This site on an archaeal HTH arsR-type domain-containing protein mixes greasy side chains with charged and polar ones. A binder has to cover the former without burying the latter unpartnered. Here the binder is an antibody Fv.

Target sequence: MIRMLKEAYHPNAFLSDLRNIRLGLTARTKILNFLEEKSQADAKTIAKGTGLHYGVVIHHLKLLEAEKIVERKGKRPHVWLLTGLGQKRLKY

Starting design: VH: EVQLVESGGGVVQPGGSLRLSCAVSGFTSSGRAMHWVRQAPGKGLDWVSLIISGNDFIYYADSVKGRFTISRDSSKNSLYLQMNSLRTEDTALYYCAKPPEKGRGVVRFVLGIWGQGTMVTVSS VL: DIQMTQSPSSLSASVGDRVTITCRASQSIYKYLNWYQQKPGKAPKLLIYVADELESGVPSRFSGSGSGTDFTLTISSLQPEDFATYYCQQIRSMPPTFGPGTKVDIK

Structures and effects alike are computed, not measured, with each effect coming from a comparison of predicted interfaces. HC and LC mark the antibody's heavy and light chains, each numbered sequentially; unmarked residues belong to the target.

## Step 1: HC 106 and 108

HC p.Val106Ala and HC p.Arg108Gln both fall in CDR-H3. The valine rests against Pro11 and Asn12, while the arginine covers Phe14 and hydrogen-bonds to Ser16 and the backbone of Phe14 and Leu15. Relative to the starting design, the variant is predicted to bind much better, and it becomes the working design.

The alanine retains a backbone hydrogen bond to Asn12, and the glutamine still touches Phe14. The antibody shifts, losing the HC Arg104 salt bridge to Asp17 but gaining contacts that include an HC Ser53 hydrogen bond to Asn20. Smaller side chains may let it settle better, though neither replacement can be credited alone.

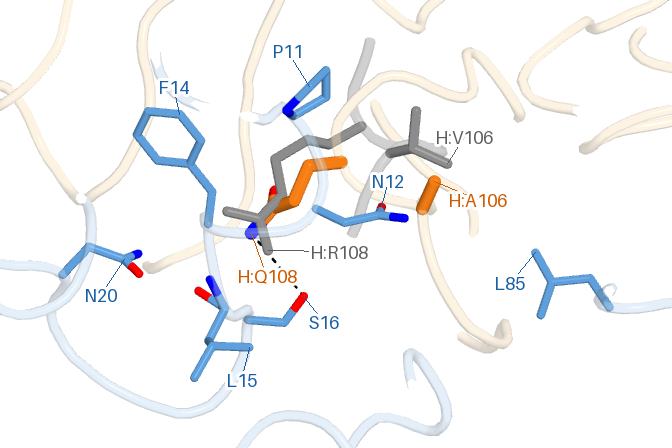
HC p.Val106Ala and p.Arg108Gln near Pro11, Asn12 and Phe14, with old side chains gray, new ones orange and target residues blue. Throughout, dashed lines are the polar contacts of just the one model drawn; the description keeps to bonds found in a majority of the models.

## Step 2: LC 30

LC p.Tyr30Met replaces a CDR-L1 ring lying against Leu82. With this replacement, affinity is expected to fall sharply. Methionine touches Glu36 instead, and as the antibody moves, HC Phe57 and HC Tyr59 lose Leu5. A flexible chain may brace this edge less well than a ring.

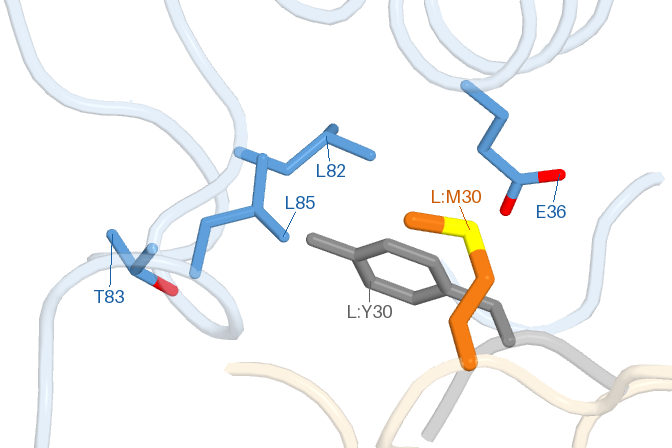
LC p.Tyr30Met near Glu36 and Leu82.

## Step 3: LC 92

LC p.Arg92Tyr changes a CDR-L3 arginine that touches His10, hydrogen-bonds to Asn33 and forms a salt bridge with Glu36. The predicted verdict on binding: greatly worsened. The complex cannot be placed reliably, so the new contacts are unknown. Plausibly, neutral tyrosine cannot stand in as Glu36's charge partner.

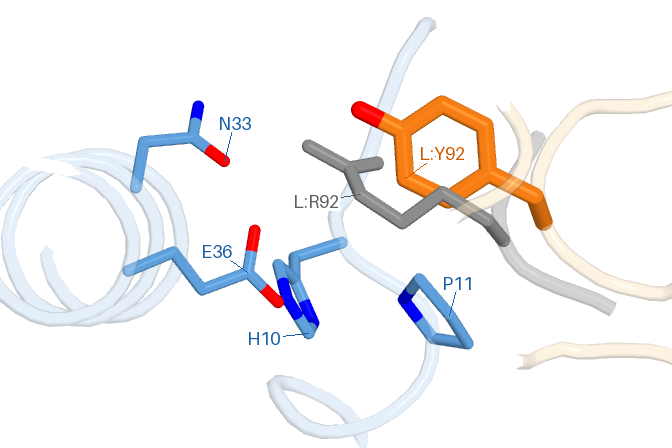
LC p.Arg92Tyr near His10, Asn33 and Glu36.

## Step 4: HC 108 and LC 32

HC p.Gln108Phe comes with LC p.Tyr32Pro. The glutamine touches Phe14; the CDR-L1 tyrosine lies against His10 and hydrogen-bonds to Asn12. Introduced into the working design, they produce a large predicted loss in binding.

Phenylalanine still reaches Phe14, but proline makes no lasting contact, and the shifted antibody loses links to Leu5, Arg19 and Asn20. Removing the tyrosine's ring and hydroxyl is a likely cause, though the replacements are not separated.

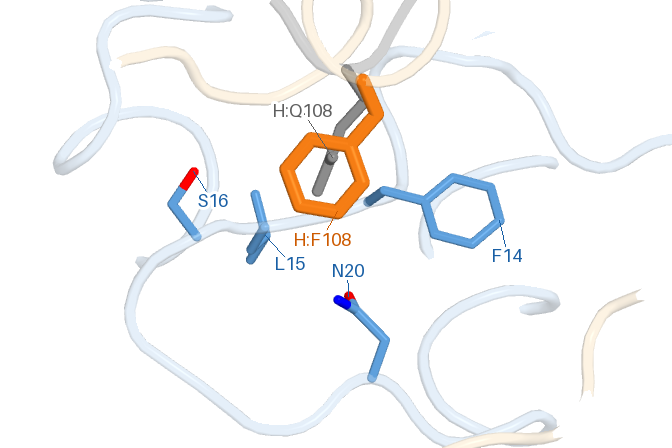
HC p.Gln108Phe near Phe14 and Ser16.

## Step 5: HC 107

HC p.Val107Leu enlarges a CDR-H3 residue with no consistent target contact. Relative to the working design, it is predicted to bind better, and it is carried forward. Leucine finds no stable partner either, and LC Lys31 loses a hydrogen bond to Gly84, so the contacts leave the gain unexplained.

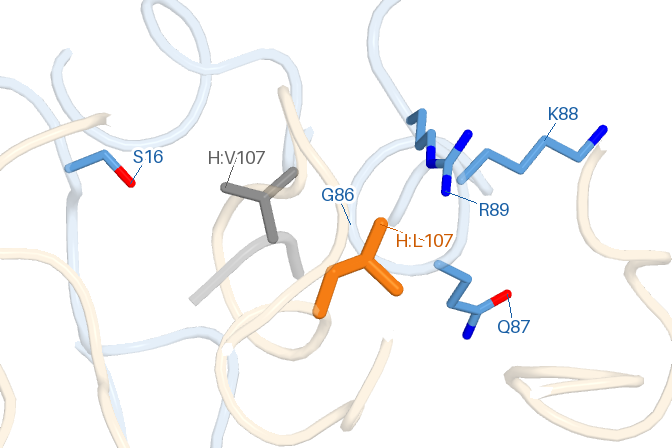
HC p.Val107Leu near Gly86, Gln87 and Lys88.

## Step 6: HC 55 and 104

HC p.Asn55Phe alters a CDR-H2 residue without a regular partner. HC p.Arg104Tyr removes an arginine that, in the current model, pairs with both Asp17 and Glu67. With both replacements, affinity is expected to drop steeply.

The phenylalanine stays unengaged, while the tyrosine lies against Arg89 and Leu90 in a shifted complex. That packing may be a poor trade for salt bridges, although the phenylalanine could share the blame.

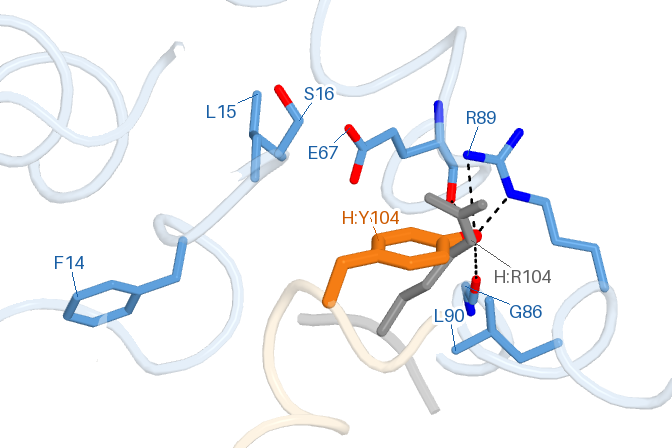
HC p.Arg104Tyr near Glu67, Arg89 and Leu90.

## Step 7: LC 94

LC p.Met94Arg puts a charge where CDR-L3 has no persistent contact. The predicted verdict on binding: about steady, so the methionine stays. Arginine forms a salt bridge with Glu7, but the antibody moves and HC Ala106 loses its bond to Asn12. Gain and loss may cancel.

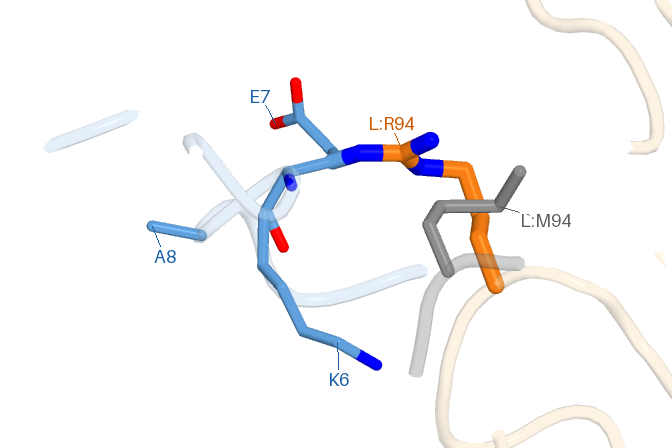
LC p.Met94Arg near Lys6 and Glu7.

## Step 8: HC 52

HC p.Ile52Leu swaps isomers at a CDR-H2 position that presses on Phe14. Introduced into the working design, it produces a predicted loss in binding. Leucine also touches Phe14, so the contacts offer no explanation; isoleucine's branching may simply fit better.

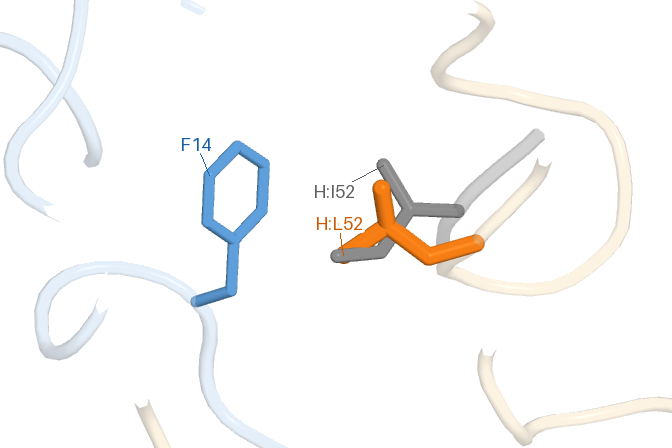
HC p.Ile52Leu beside Phe14.

## Step 9: LC 92

LC p.Arg92Tyr returns, now alongside HC Leu107, with the arginine still bonded to Asn33 and Glu36. Relative to the working design, it is predicted to bind far worse. Again no dependable arrangement emerges, which supports the inference that this polar anchor matters.

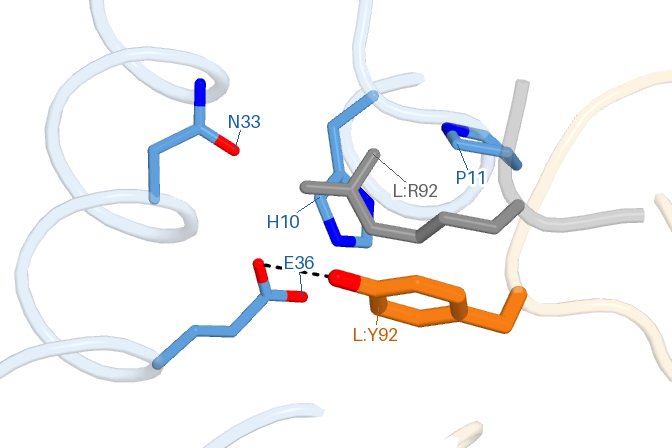
LC p.Arg92Tyr near Asn33 and Glu36.

## Step 10: HC 58 and 107

HC p.Ile58Val trims a CDR-H2 residue whose backbone hydrogen-bonds to that of Leu5, and HC p.Leu107Glu adds charge at a position without a settled contact. With this pair, affinity is expected to stay about the same, and neither is kept.

Valine preserves the Leu5 bond, adds a backbone bond to Arg3, and touches Ile2 and Met4. Glutamate reaches Leu85 and the Gly86 backbone. The cost of stripping water from that carboxylate might offset the added contacts.

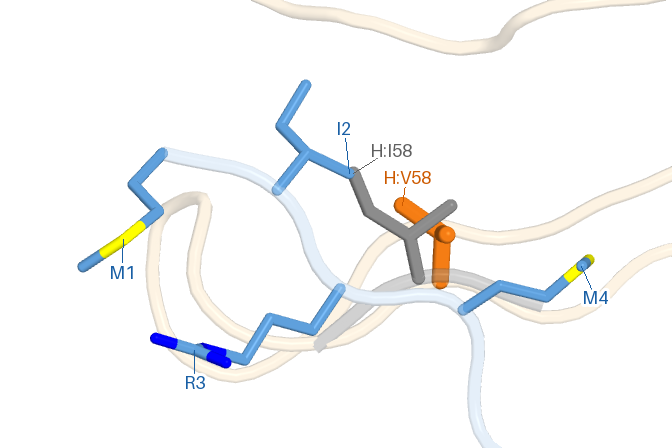
HC p.Ile58Val near Ile2, Arg3 and Met4.

## Step 11: LC 30 and 49

LC p.Tyr30Leu and LC p.Tyr49Asp remove two rings, the first now against Glu36 and the second, in the framework, grazing Arg89. The predicted verdict on binding: worsened.

Leucine still touches Glu36, while aspartate finds no firm partner. Despite new contacts elsewhere, both HC Ala106 and LC Tyr32 lose their hydrogen bonds to Asn12, which may explain the decline without showing which replacement causes it.

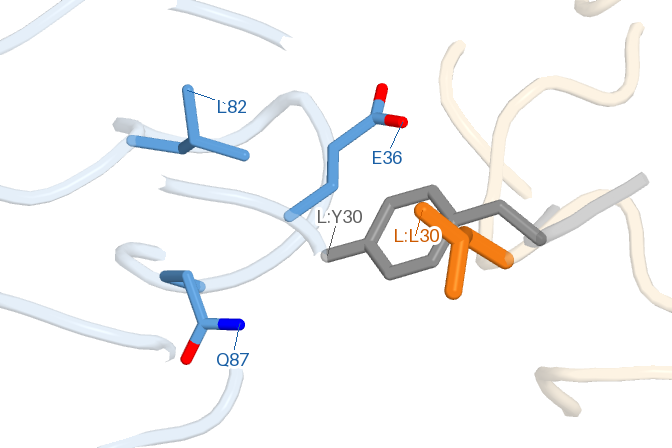
LC p.Tyr30Leu near Glu36 and Leu82.

## Step 12: LC 53

LC p.Glu53Asn neutralizes a CDR-L2 residue that only brushes Gln87. Introduced into the working design, it produces essentially no net change in predicted binding and is not adopted. Asparagine is equally peripheral, suggesting that this charge contributes little.

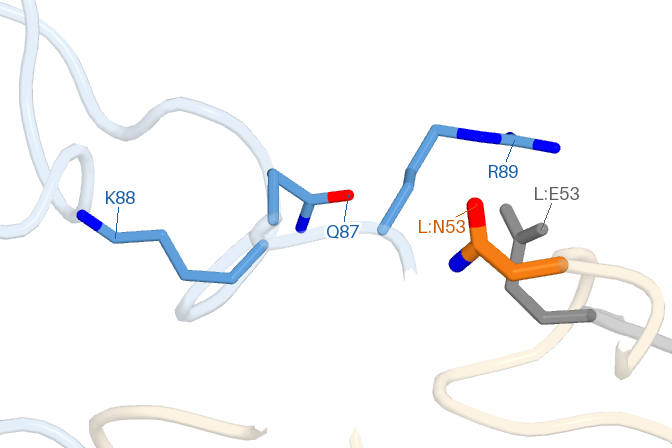
LC p.Glu53Asn near Gln87 and Lys88.

## Step 13: HC 55 and 105

HC p.Asn55Gln lengthens an unengaged side chain. HC p.Gly105Ser adds one where CDR-H3 skims Pro11, Asn12, Phe14, Ser16 and Ile69. Relative to the working design, the variant is predicted to bind worse.

Neither new residue holds a contact, and the antibody shifts, gaining bonds to Ser16 but losing that between HC Ala106 and Asn12. The loop may need glycine's small size or flexibility, though serine is not tested alone.

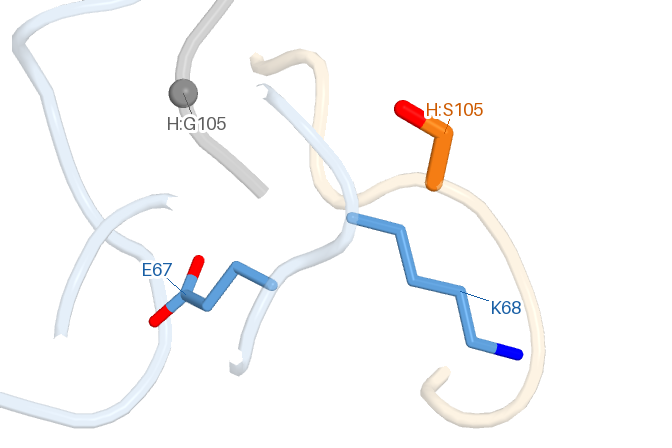
HC p.Gly105Ser near Glu67 and Lys68, with the old binder laid onto the new pose.

## Step 14: HC 53

HC p.Ser53His replaces a CDR-H2 serine that nestles against Asn20 and hydrogen-bonds to it. With this replacement, affinity is expected to decrease. Histidine instead touches Arg19 and bonds to the Leu18 backbone, perhaps because its ring is too bulky for the serine's spot.

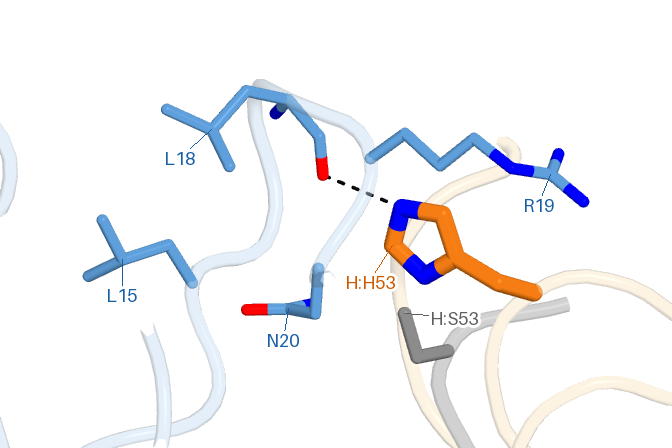
HC p.Ser53His near Leu18, Arg19 and Asn20.

## Step 15: HC 103

HC p.Gly103Ser changes a CDR-H3 glycine in glancing contact with Ser16. The predicted verdict on binding: roughly steady, and glycine remains. Serine makes the same faint contact, so there seems to be room here but little to gain.

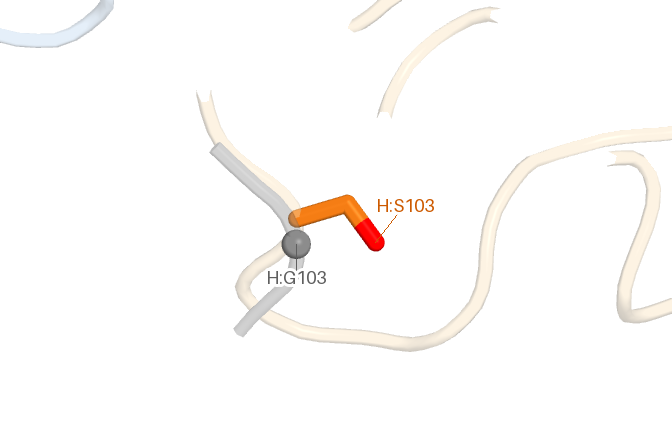
HC p.Gly103Ser, with no target residue close enough to be drawn.

## Step 16: LC 32

LC p.Tyr32Ile replaces the tyrosine that covers His10 and hydrogen-bonds to Asn12. Introduced into the working design, it produces a large predicted loss in binding.

Isoleucine only grazes His10 and Glu36, and HC Ala106 also lets go of Asn12. Like proline in step 4, it lacks the ring and hydroxyl, and this time a lone replacement points to their importance.

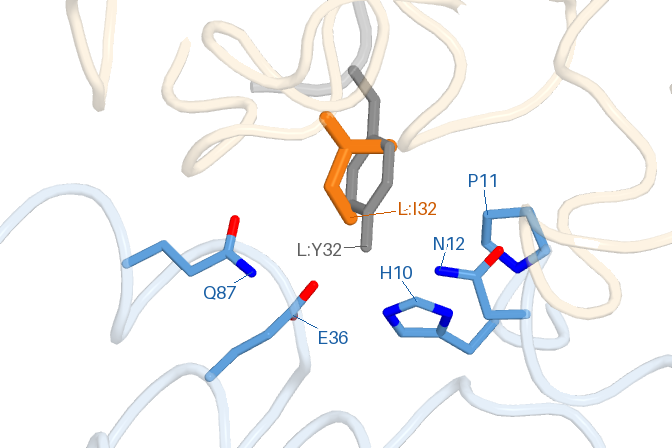
LC p.Tyr32Ile near His10, Asn12 and Glu36.

## What this target wants

The best design comes from step 5 and carries HC p.Val106Ala, HC p.Val107Leu and HC p.Arg108Gln. It is predicted to bind far better than the start, with moderate confidence in the modelled interface.

Final design: VH: EVQLVESGGGVVQPGGSLRLSCAVSGFTSSGRAMHWVRQAPGKGLDWVSLIISGNDFIYYADSVKGRFTISRDSSKNSLYLQMNSLRTEDTALYYCAKPPEKGRGALQFVLGIWGQGTMVTVSS VL: DIQMTQSPSSLSASVGDRVTITCRASQSIYKYLNWYQQKPGKAPKLLIYVADELESGVPSRFSGSGSGTDFTLTISSLQPEDFATYYCQQIRSMPPTFGPGTKVDIK

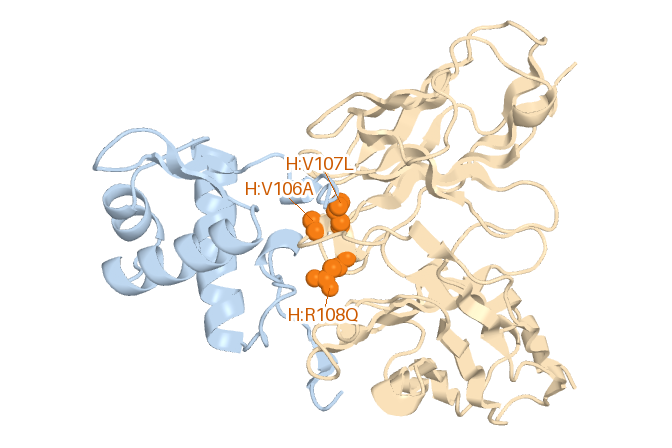
The final complex, with the target pale blue, the binder pale orange and side chains that differ from the start as orange spheres.

The predictions favor a hydrophobic cover over Leu5, Pro11 and Phe14, supplied by HC Ile52, HC Phe57, HC Tyr59 and HC Phe109, though only the first is varied here. The HC 58 backbone bonds to Leu5 with either isoleucine or valine.

Around that patch, they favor specific polar partners: LC Arg92 for Asn33 and Glu36, LC Tyr32 for His10 and Asn12, and little HC Ser53 for Asn20. LC 30 does best with its aromatic ring. In CDR-H3, they favor HC Ala106 with HC Gln108, leucine over valine at HC 107 and, less certainly, HC Arg104 for Asp17 and Glu67 and glycine at HC 105.

They disfavor removing these polar anchors, adding bulk at HC 53 or swapping HC Ile52 for leucine. Extra contacts at the rim, even a salt bridge to Glu7, bring no predicted gain here, and no variant that loses the hydrogen bonds to Asn12 comes out ahead.